User: What is the target, and where does the binder sit?

Advisor: It is a putative thioesterase domain-containing protein from Zetaproteobacteria. The site spans strands and neighboring helices, mixing nonpolar side chains with polar and positively charged ones. Every structure and binding outcome here is a computed prediction, not a measurement.

User: The target sequence is: MQTYLHEHIPITAHFGIEVVSFQNSEIRLRAPLAANINHRDTAFGGSISSIGIMAGWSIIHFTLTRLGLASRIVIQHSSTSYTAPGDADFDAVATLPDAQQWERFCAMIKRKGRARITLPSTIIIGDRVIAKHEGVFVAILNDRL

The starting minibinder, 63 residues long, is: GDEDEEDGDFDPENDPEYNAFMAFVEAVLKNGGKWDESLAKYMPKSMSFFEFFMFLLQLQQAR

Folding the sequences together gives this model.
């Protein structure tokens, strides 16, 4: 998964993004502060937003690929609320929605070749929330491209 | 067809913002996933530069 991200979305390598875990319908990414520091020794807001987007993108991408629904996943809308400074390495955590919402999303992809889903992600340092992200993602089934 | 019978808040046939975004996606894909200034006329007015930048990176992924 991490190698896939770095090879296909090279900016994730420049940010130093790592895949910490992907299990139980949850993905956790990590970025080092050192590669994403601003002039005040805290995390750059653009890096925080980027890892938030990538958490949502990654859980959709890898889950659809495992289901045989490999798709191009793109962001339509992105919103980030910054709630505390990022003063250490930071994680982005995203989870799949409930099974009913996820099944409707997959069914729409199968039927129409495309679907839209809104996913939140949370940016954290340890147990402390430093930002909340919401992404509107569109999946376009590769077989329909 | 199987219309949205679950009282869903999403109907692609009646969502002009989604339809405009999909037209933009299709225009970029027809250009090999690469940005060209001639595609600017398809870009949604509400799309921020950051959303556009991340969109292009995500669209250009290879198998």
């Amino acid at each position: 998964m991490q190698t896939y991200l770095h090879e296909h979305i090279p900016i994730t390598a420049h940010f130093g993004i790592e895949v910490v875990s992907f299990q139980n319908s949850e993905i956790r990414l990590r970025a080092p502060l050192a590669a994403n520091i601003n002039h005040r020794d805290t995390a750059f807001g653009g890096s925080i937003s980027s890892i938030g987007i990538m958490a949502g993108w990654s859980i959709i991408h890898f889950t659809l690929t495992r289901l045989g629904l490999a798709s191009r996943i793109v962001i339509q809308h992105s919103s980030t609320s910054y709630t505390a400074p990022g003063d250490a390495d930071f994680d982005a955590v995203a989870t799949l929605p409930d099974a009913q919402q996820w099944e409707r999303f997959c069914a729409m992809i199968k039927r129409k070749g495309r679907a839209r889903i809104t996913l939140p992600s949370t940016i954290i340092i340890g147990d402390r929330v430093i930002a909340k992200h919401e992404g509107v993602f569109v999946a376009i089934l590769n077989d329909r491209l | 067809g199987d219309e949205d019978e679950e009282d869903g808040d999403f109907d692609p046939e009646n969502d002009p913002e989604y339809n405009a975004f999909m037209a933009f996606v299709e225009a970029v894909l027809k250009n090999g996933g690469k940005w060209d200034e001639s595609l600017a006329k398809y870009m949604p007015k509400s799309m921020s530069f950051f959303e556009f930048f991340m969109f292009l990176l995500q669209l250009q992924q290879a198998r």

What happens with Met54→Leu in the binder's fourth helix?

Advisor: It is predicted to impair binding. Binder Met54 rests against target Ser50, Ile53 and Met54, while the leucine candidate cannot be placed reliably. Methionine's longer, flexible chain may fit this patch better. The start remains the working design.

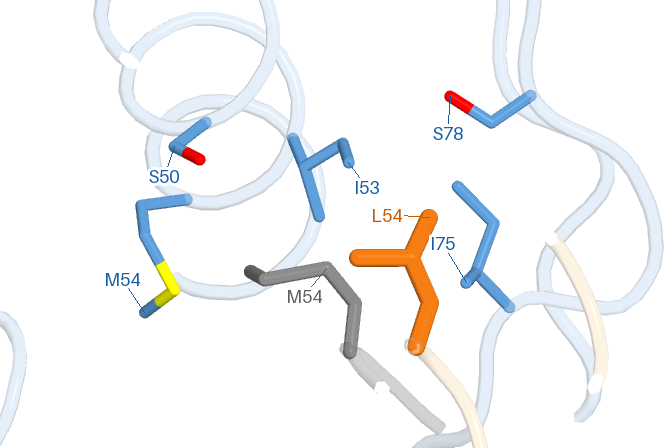
Binder Met54→Leu, with the old side chain gray, the new one orange, and target residues including Ser50, Ile53 and Met54 blue. Dashes in these pictures mark polar contacts in a single prediction; the text goes by what most predictions agree on, which may be fewer bonds.

User: And Asp2→Asn + Phe10→Met + Glu13→Leu?

Advisor: This candidate comes out ahead in the prediction and becomes the working design. In the first helix, Phe10 lies against target Arg116, whereas Met10 reaches target Gln101, Arg104 and Phe105 and forms a backbone-to-backbone hydrogen bond with Arg116. Asn2 has no lasting contact, and Leu13 only grazes target Arg114. Binder Asp11 gains a salt bridge to target Lys112, while binder Asp15 loses its bridge to Arg116. This comparison alone cannot divide the credit.

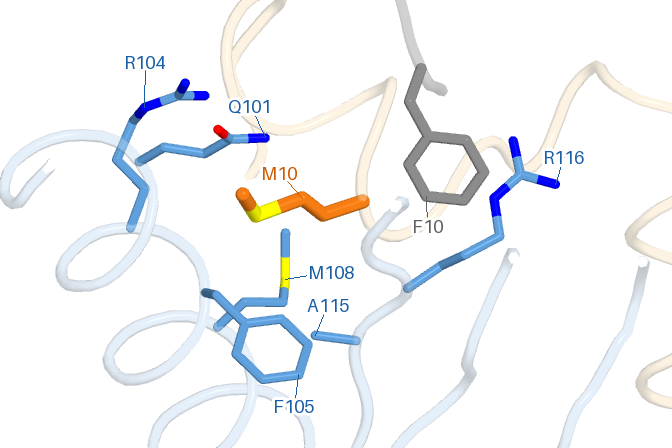
Phe10→Met near target Gln101, Arg104, Phe105 and Arg116, with the old binder superimposed on the new pose.

User: What about Asp9→Leu + Leu29→Arg + Ser46→Ala?

Advisor: Predicted binding is greatly reduced, with no dependable bound arrangement. Beforehand, Leu29 in the second helix leans on target Arg72, while Asp9 and Ser46 skim target Arg116 and His77, respectively. An arginine beside Arg72 could be repelled, but its effect is not isolated.

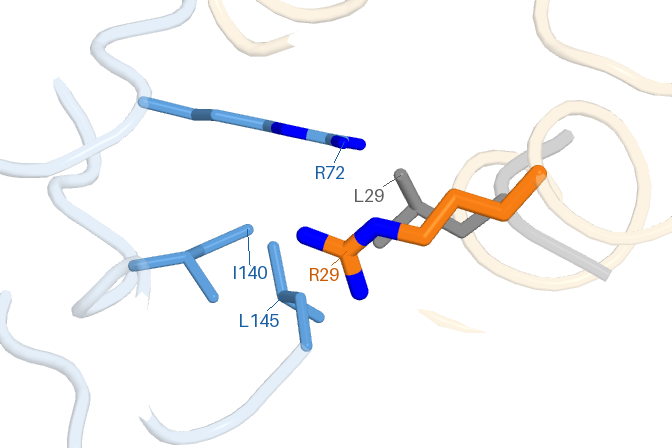
Leu29→Arg overlaid on the earlier pose, near target Arg72, Ile140 and Leu145.

User: How does Leu29→Ile + Glu51→Asn + Gln61→Met fare?

Advisor: It is less likely to bind, by the model. In the working design, Leu29 meets target Arg72, Glu51 touches target His77 and hydrogen-bonds to the Ser78 backbone, and loop residue Gln61 lies against target His8, Ile9 and Trp57. The candidate's placement is uncertain, so the responsible change is unclear.

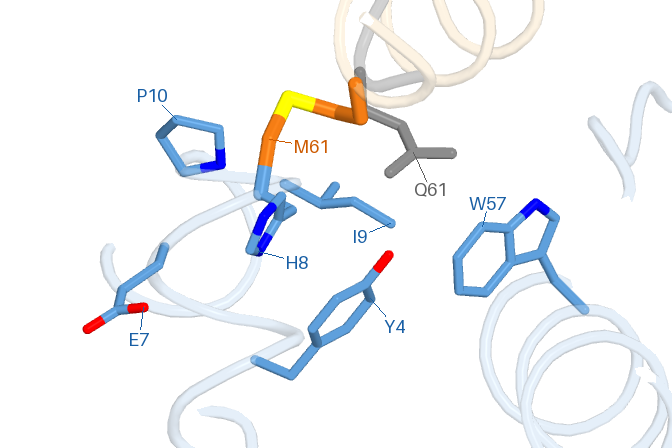
Gln61→Met beside target His8, Ile9 and Trp57.

User: And Glu51→Asp alone?

Advisor: Predicted binding is essentially unchanged, so Glu51 stays. The shorter acid in the fourth helix keeps both interactions and adds packing and hydrogen bonding with target Ser78. Losses elsewhere, including binder Glu17's hydrogen bond to target His77, may offset this.

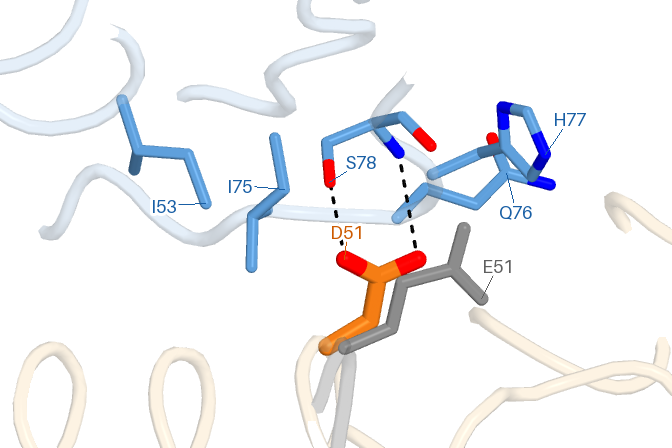
Glu51→Asp beside target His77 and Ser78.

User: What does Leu59→Val do?

Advisor: It is predicted to improve binding and joins the working design. Both residues contact target Val74 from the fourth helix, and Val59 adds a backbone hydrogen bond to target Arg72. Leucine makes that bond in the starting design too, so the contacts do not fully explain the gain.

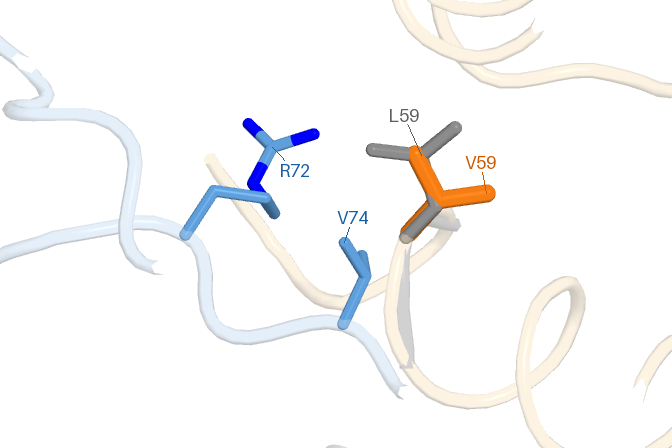
Leu59→Val beside target Arg72 and Val74.

User: What about Phe21→Gln?

Advisor: It comes out far behind in the prediction. From the second helix, Phe21 covers target Val74, Ile75, Gln76 and Val138. Glutamine hydrogen-bonds to Gln76 but leaves the others. The binder shifts, and its Tyr18 and Met22 lose packing. A polar amide apparently cannot replace a broad ring on this largely nonpolar strand surface.

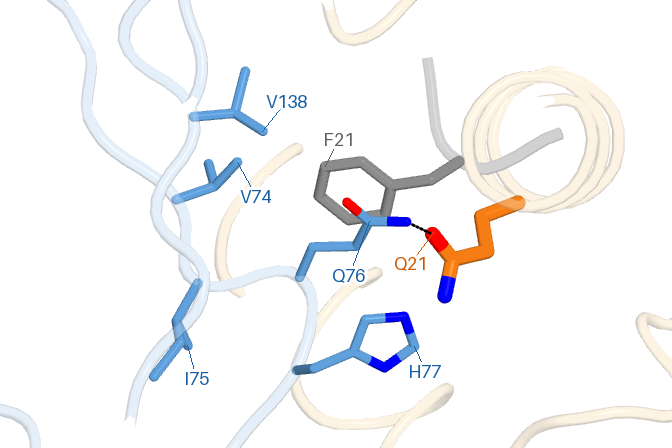
Phe21→Gln with target Val74, Ile75, Gln76 and Val138.

User: And Tyr18→Phe, in the same helix?

Advisor: Predicted binding is reduced. Tyr18 rests on target Arg116, and without the hydroxyl the ring also touches target Arg114 and Val138. However, binder Met10 loses contact with target Arg104 and Phe105, which may outweigh the local gains.

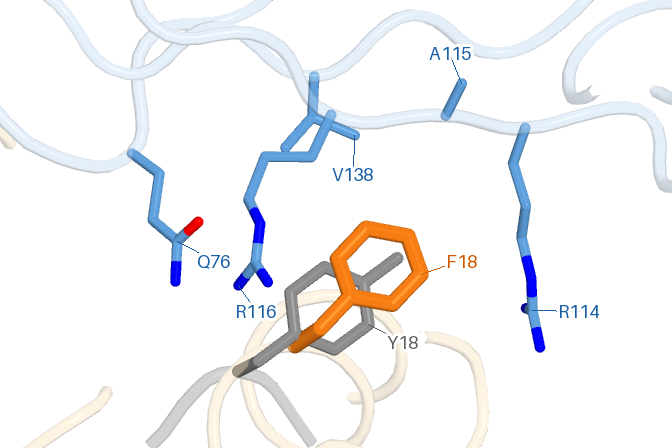
Tyr18→Phe with target Arg114, Arg116 and Val138.

User: What happens with Met10→Phe?

Advisor: This reversion is predicted to impair binding severely. Met10's packing against target Gln101, Arg104 and Phe105 gives way to a complex that cannot be modeled confidently. The single substitution shows that methionine matters in the working design, perhaps because it bends into a space that suits a rigid ring poorly.

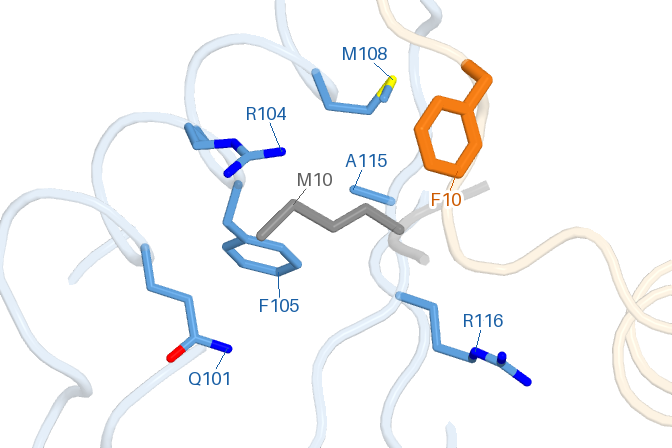
Met10→Phe overlaid on the earlier pose, near target Gln101, Arg104 and Phe105.

User: How about Gln58→Leu?

Advisor: Predicted binding is improved, and the working design takes Leu58. In the fourth helix, Gln58 contacts target Trp57, Val74 and Ile75 and hydrogen-bonds to the Ile75 backbone. Leucine gives up that bond, keeps the packing and reaches target Met54, although binder Phe50 and Met54 lose some contact. These greasy surroundings seem to favor a hydrocarbon over an amide.

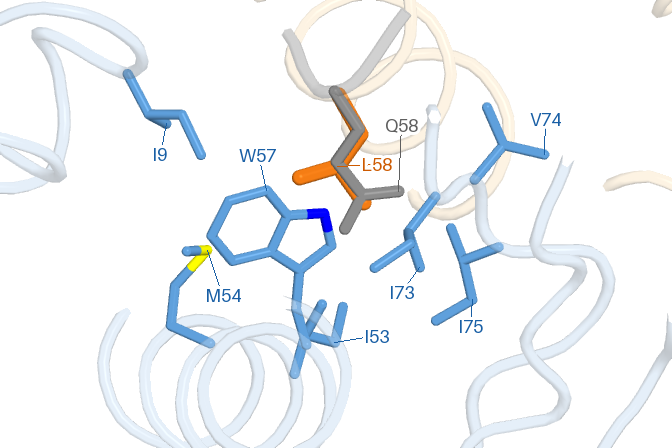
Gln58→Leu among target Met54, Trp57, Val74 and Ile75.

User: And Asp15→Glu + Tyr18→Val + Phe21→Lys?

Advisor: By the model, this candidate is much less likely to bind, and its position is unresolved. Asp15 only brushes target Arg116, but Tyr18 lies against it and Phe21 covers the patch around target Val74. Removing both rings and putting a charge on that patch plausibly hurts, though the effects cannot be separated.

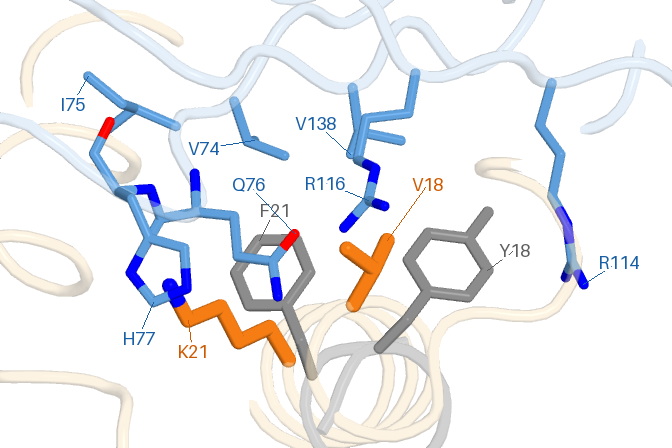
Tyr18→Val + Phe21→Lys overlaid on the earlier pose, near target Val74, Arg116 and Val138.

User: What about Asp11→Ser + Val25→Ile + Leu58→Ile?

Advisor: It falls far behind in the prediction, without a trustworthy pose. Loop residue Asp11 forms salt bridges with target Lys112 and Arg114, which serine cannot do. Val25 lightly touches target Val74 and Ile140, and Leu58 nestles against target Trp57 and its neighbors. Lost charge, added bulk or altered branching could each contribute.

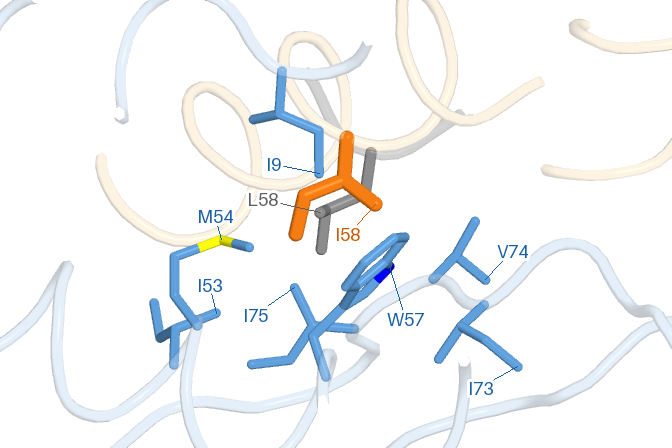
Leu58→Ile among target Met54, Trp57, Val74 and Ile75.

User: And Glu5→Ser?

Advisor: The prediction is about level, and Glu5 stays. Neither residue at this first-helix position holds a steady contact with the target, which probably explains why.

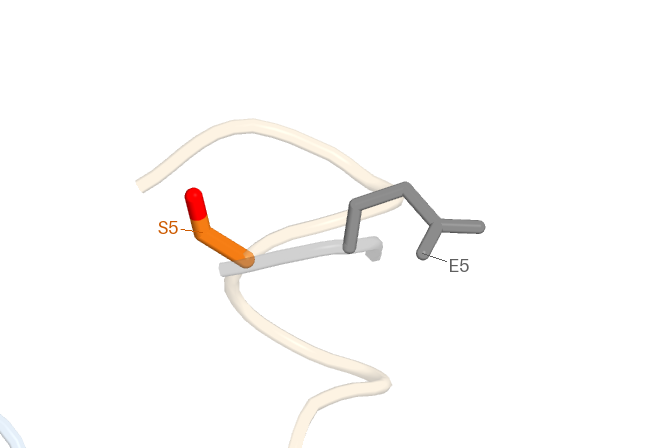
Glu5→Ser, with no target residue near enough to draw.

User: How does Leu13→Glu + Glu51→Tyr + Val59→Trp fare?

Advisor: Predicted binding drops sharply, and no convincing complex emerges. Leu13 only grazes target Arg114, whereas Glu51 engages target His77 and Ser78, and Val59 meets target Arg72 and Val74. Large aromatics might crowd this strand, but no single substitution can be blamed.

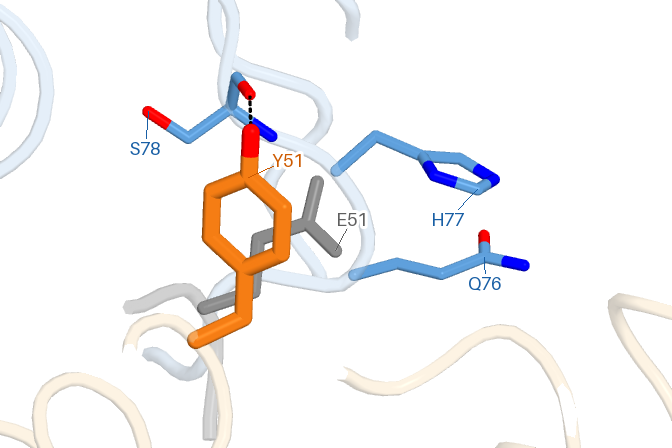
Glu51→Tyr beside target Gln76, His77 and Ser78.

User: What does Glu6→Asp do?

Advisor: It leaves predicted binding about the same and is not kept. Glu6, in the first helix, has a backbone hydrogen bond to target Arg104, while Asp6 has no persistent contact. That bond appears dispensable.

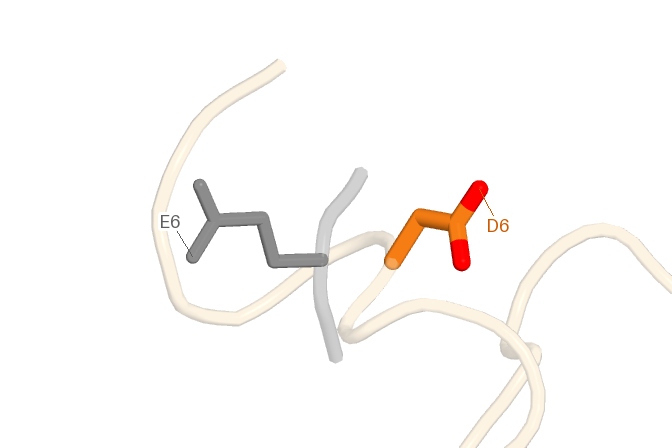
Glu6→Asp, with the old binder superimposed on the new pose and no target residue close enough to show.

User: And Asp11→Tyr + Met22→Ile + Phe55→Met?

Advisor: This candidate comes out behind in the prediction. Tyr11 trades the salt bridges for packing on target Met108, Lys112 and Arg114 and a hydrogen bond to Arg114. Ile22 keeps target Arg114 but loses Val138, and Met55 touches target Val74 as Phe55 does. Lost charge pairing is one possible cause among these changes.

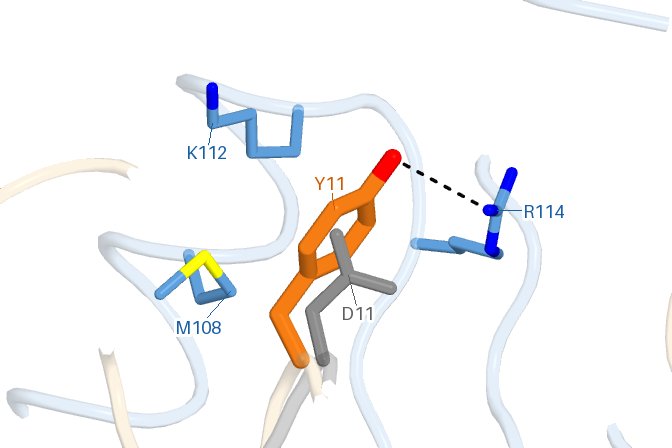
Asp11→Tyr with target Met108, Lys112 and Arg114.

User: What about Gly8→Pro?

Advisor: Predicted binding is effectively unchanged, so Gly8 stays. Neither residue steadily touches the target from the first helix. Binder Asp7 loses its salt bridge to target Arg111 while binder Ala62 gains contacts with target His8 and Pro10, possibly an even trade.

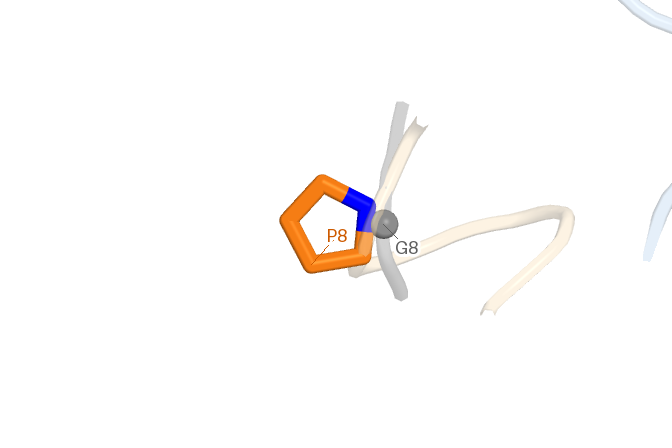
Gly8→Pro, with no target residue within drawing range.

User: Which design is best overall?

Advisor: The working design carrying Asp2→Asn + Phe10→Met + Glu13→Leu + Gln58→Leu + Leu59→Val comes out far ahead of the start in the prediction, with a confidently modeled interface.

Its sequence is: GNEDEEDGDMDPLNDPEYNAFMAFVEAVLKNGGKWDESLAKYMPKSMSFFEFFMFLLLVQQAR

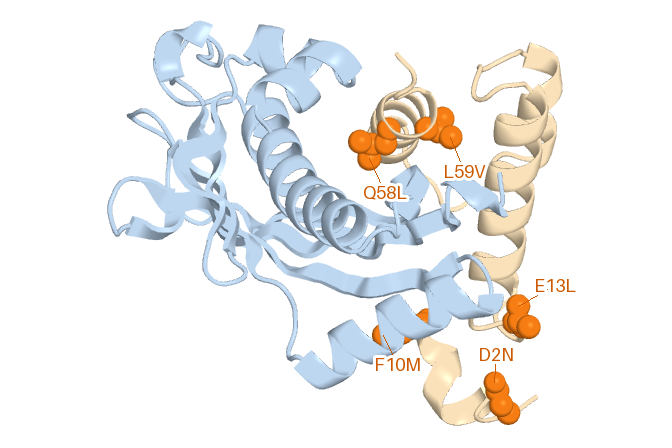
The final complex, with the target pale blue, the binder pale orange and side chains that differ from the start as orange spheres.

User: What does this target want from a binder?

Advisor: The predictions favor nonpolar side chains of particular shapes. These are a flexible Met10 against target Gln101, Arg104 and Phe105, an aromatic Phe21 over target Val74 and Val138, and a fourth helix offering Met54 to target Ile53, Leu58 to target Trp57 and Ile75, and a compact Val59 to target Val74.

Around these, they prefer tyrosine to phenylalanine at binder position 18 and accept either acid at 51. Keeping Asp11 opposite target Lys112 and Arg114 also looks useful, though that evidence comes from combined substitutions. Binder positions 5, 6 and 8 tolerate the changes tried.

The predictions argue against phenylalanine at binder position 10, a polar residue at 21 and leucine at 54. Less certainly, they disfavor arginine at 29 and bulky aromatics at 51 and 59.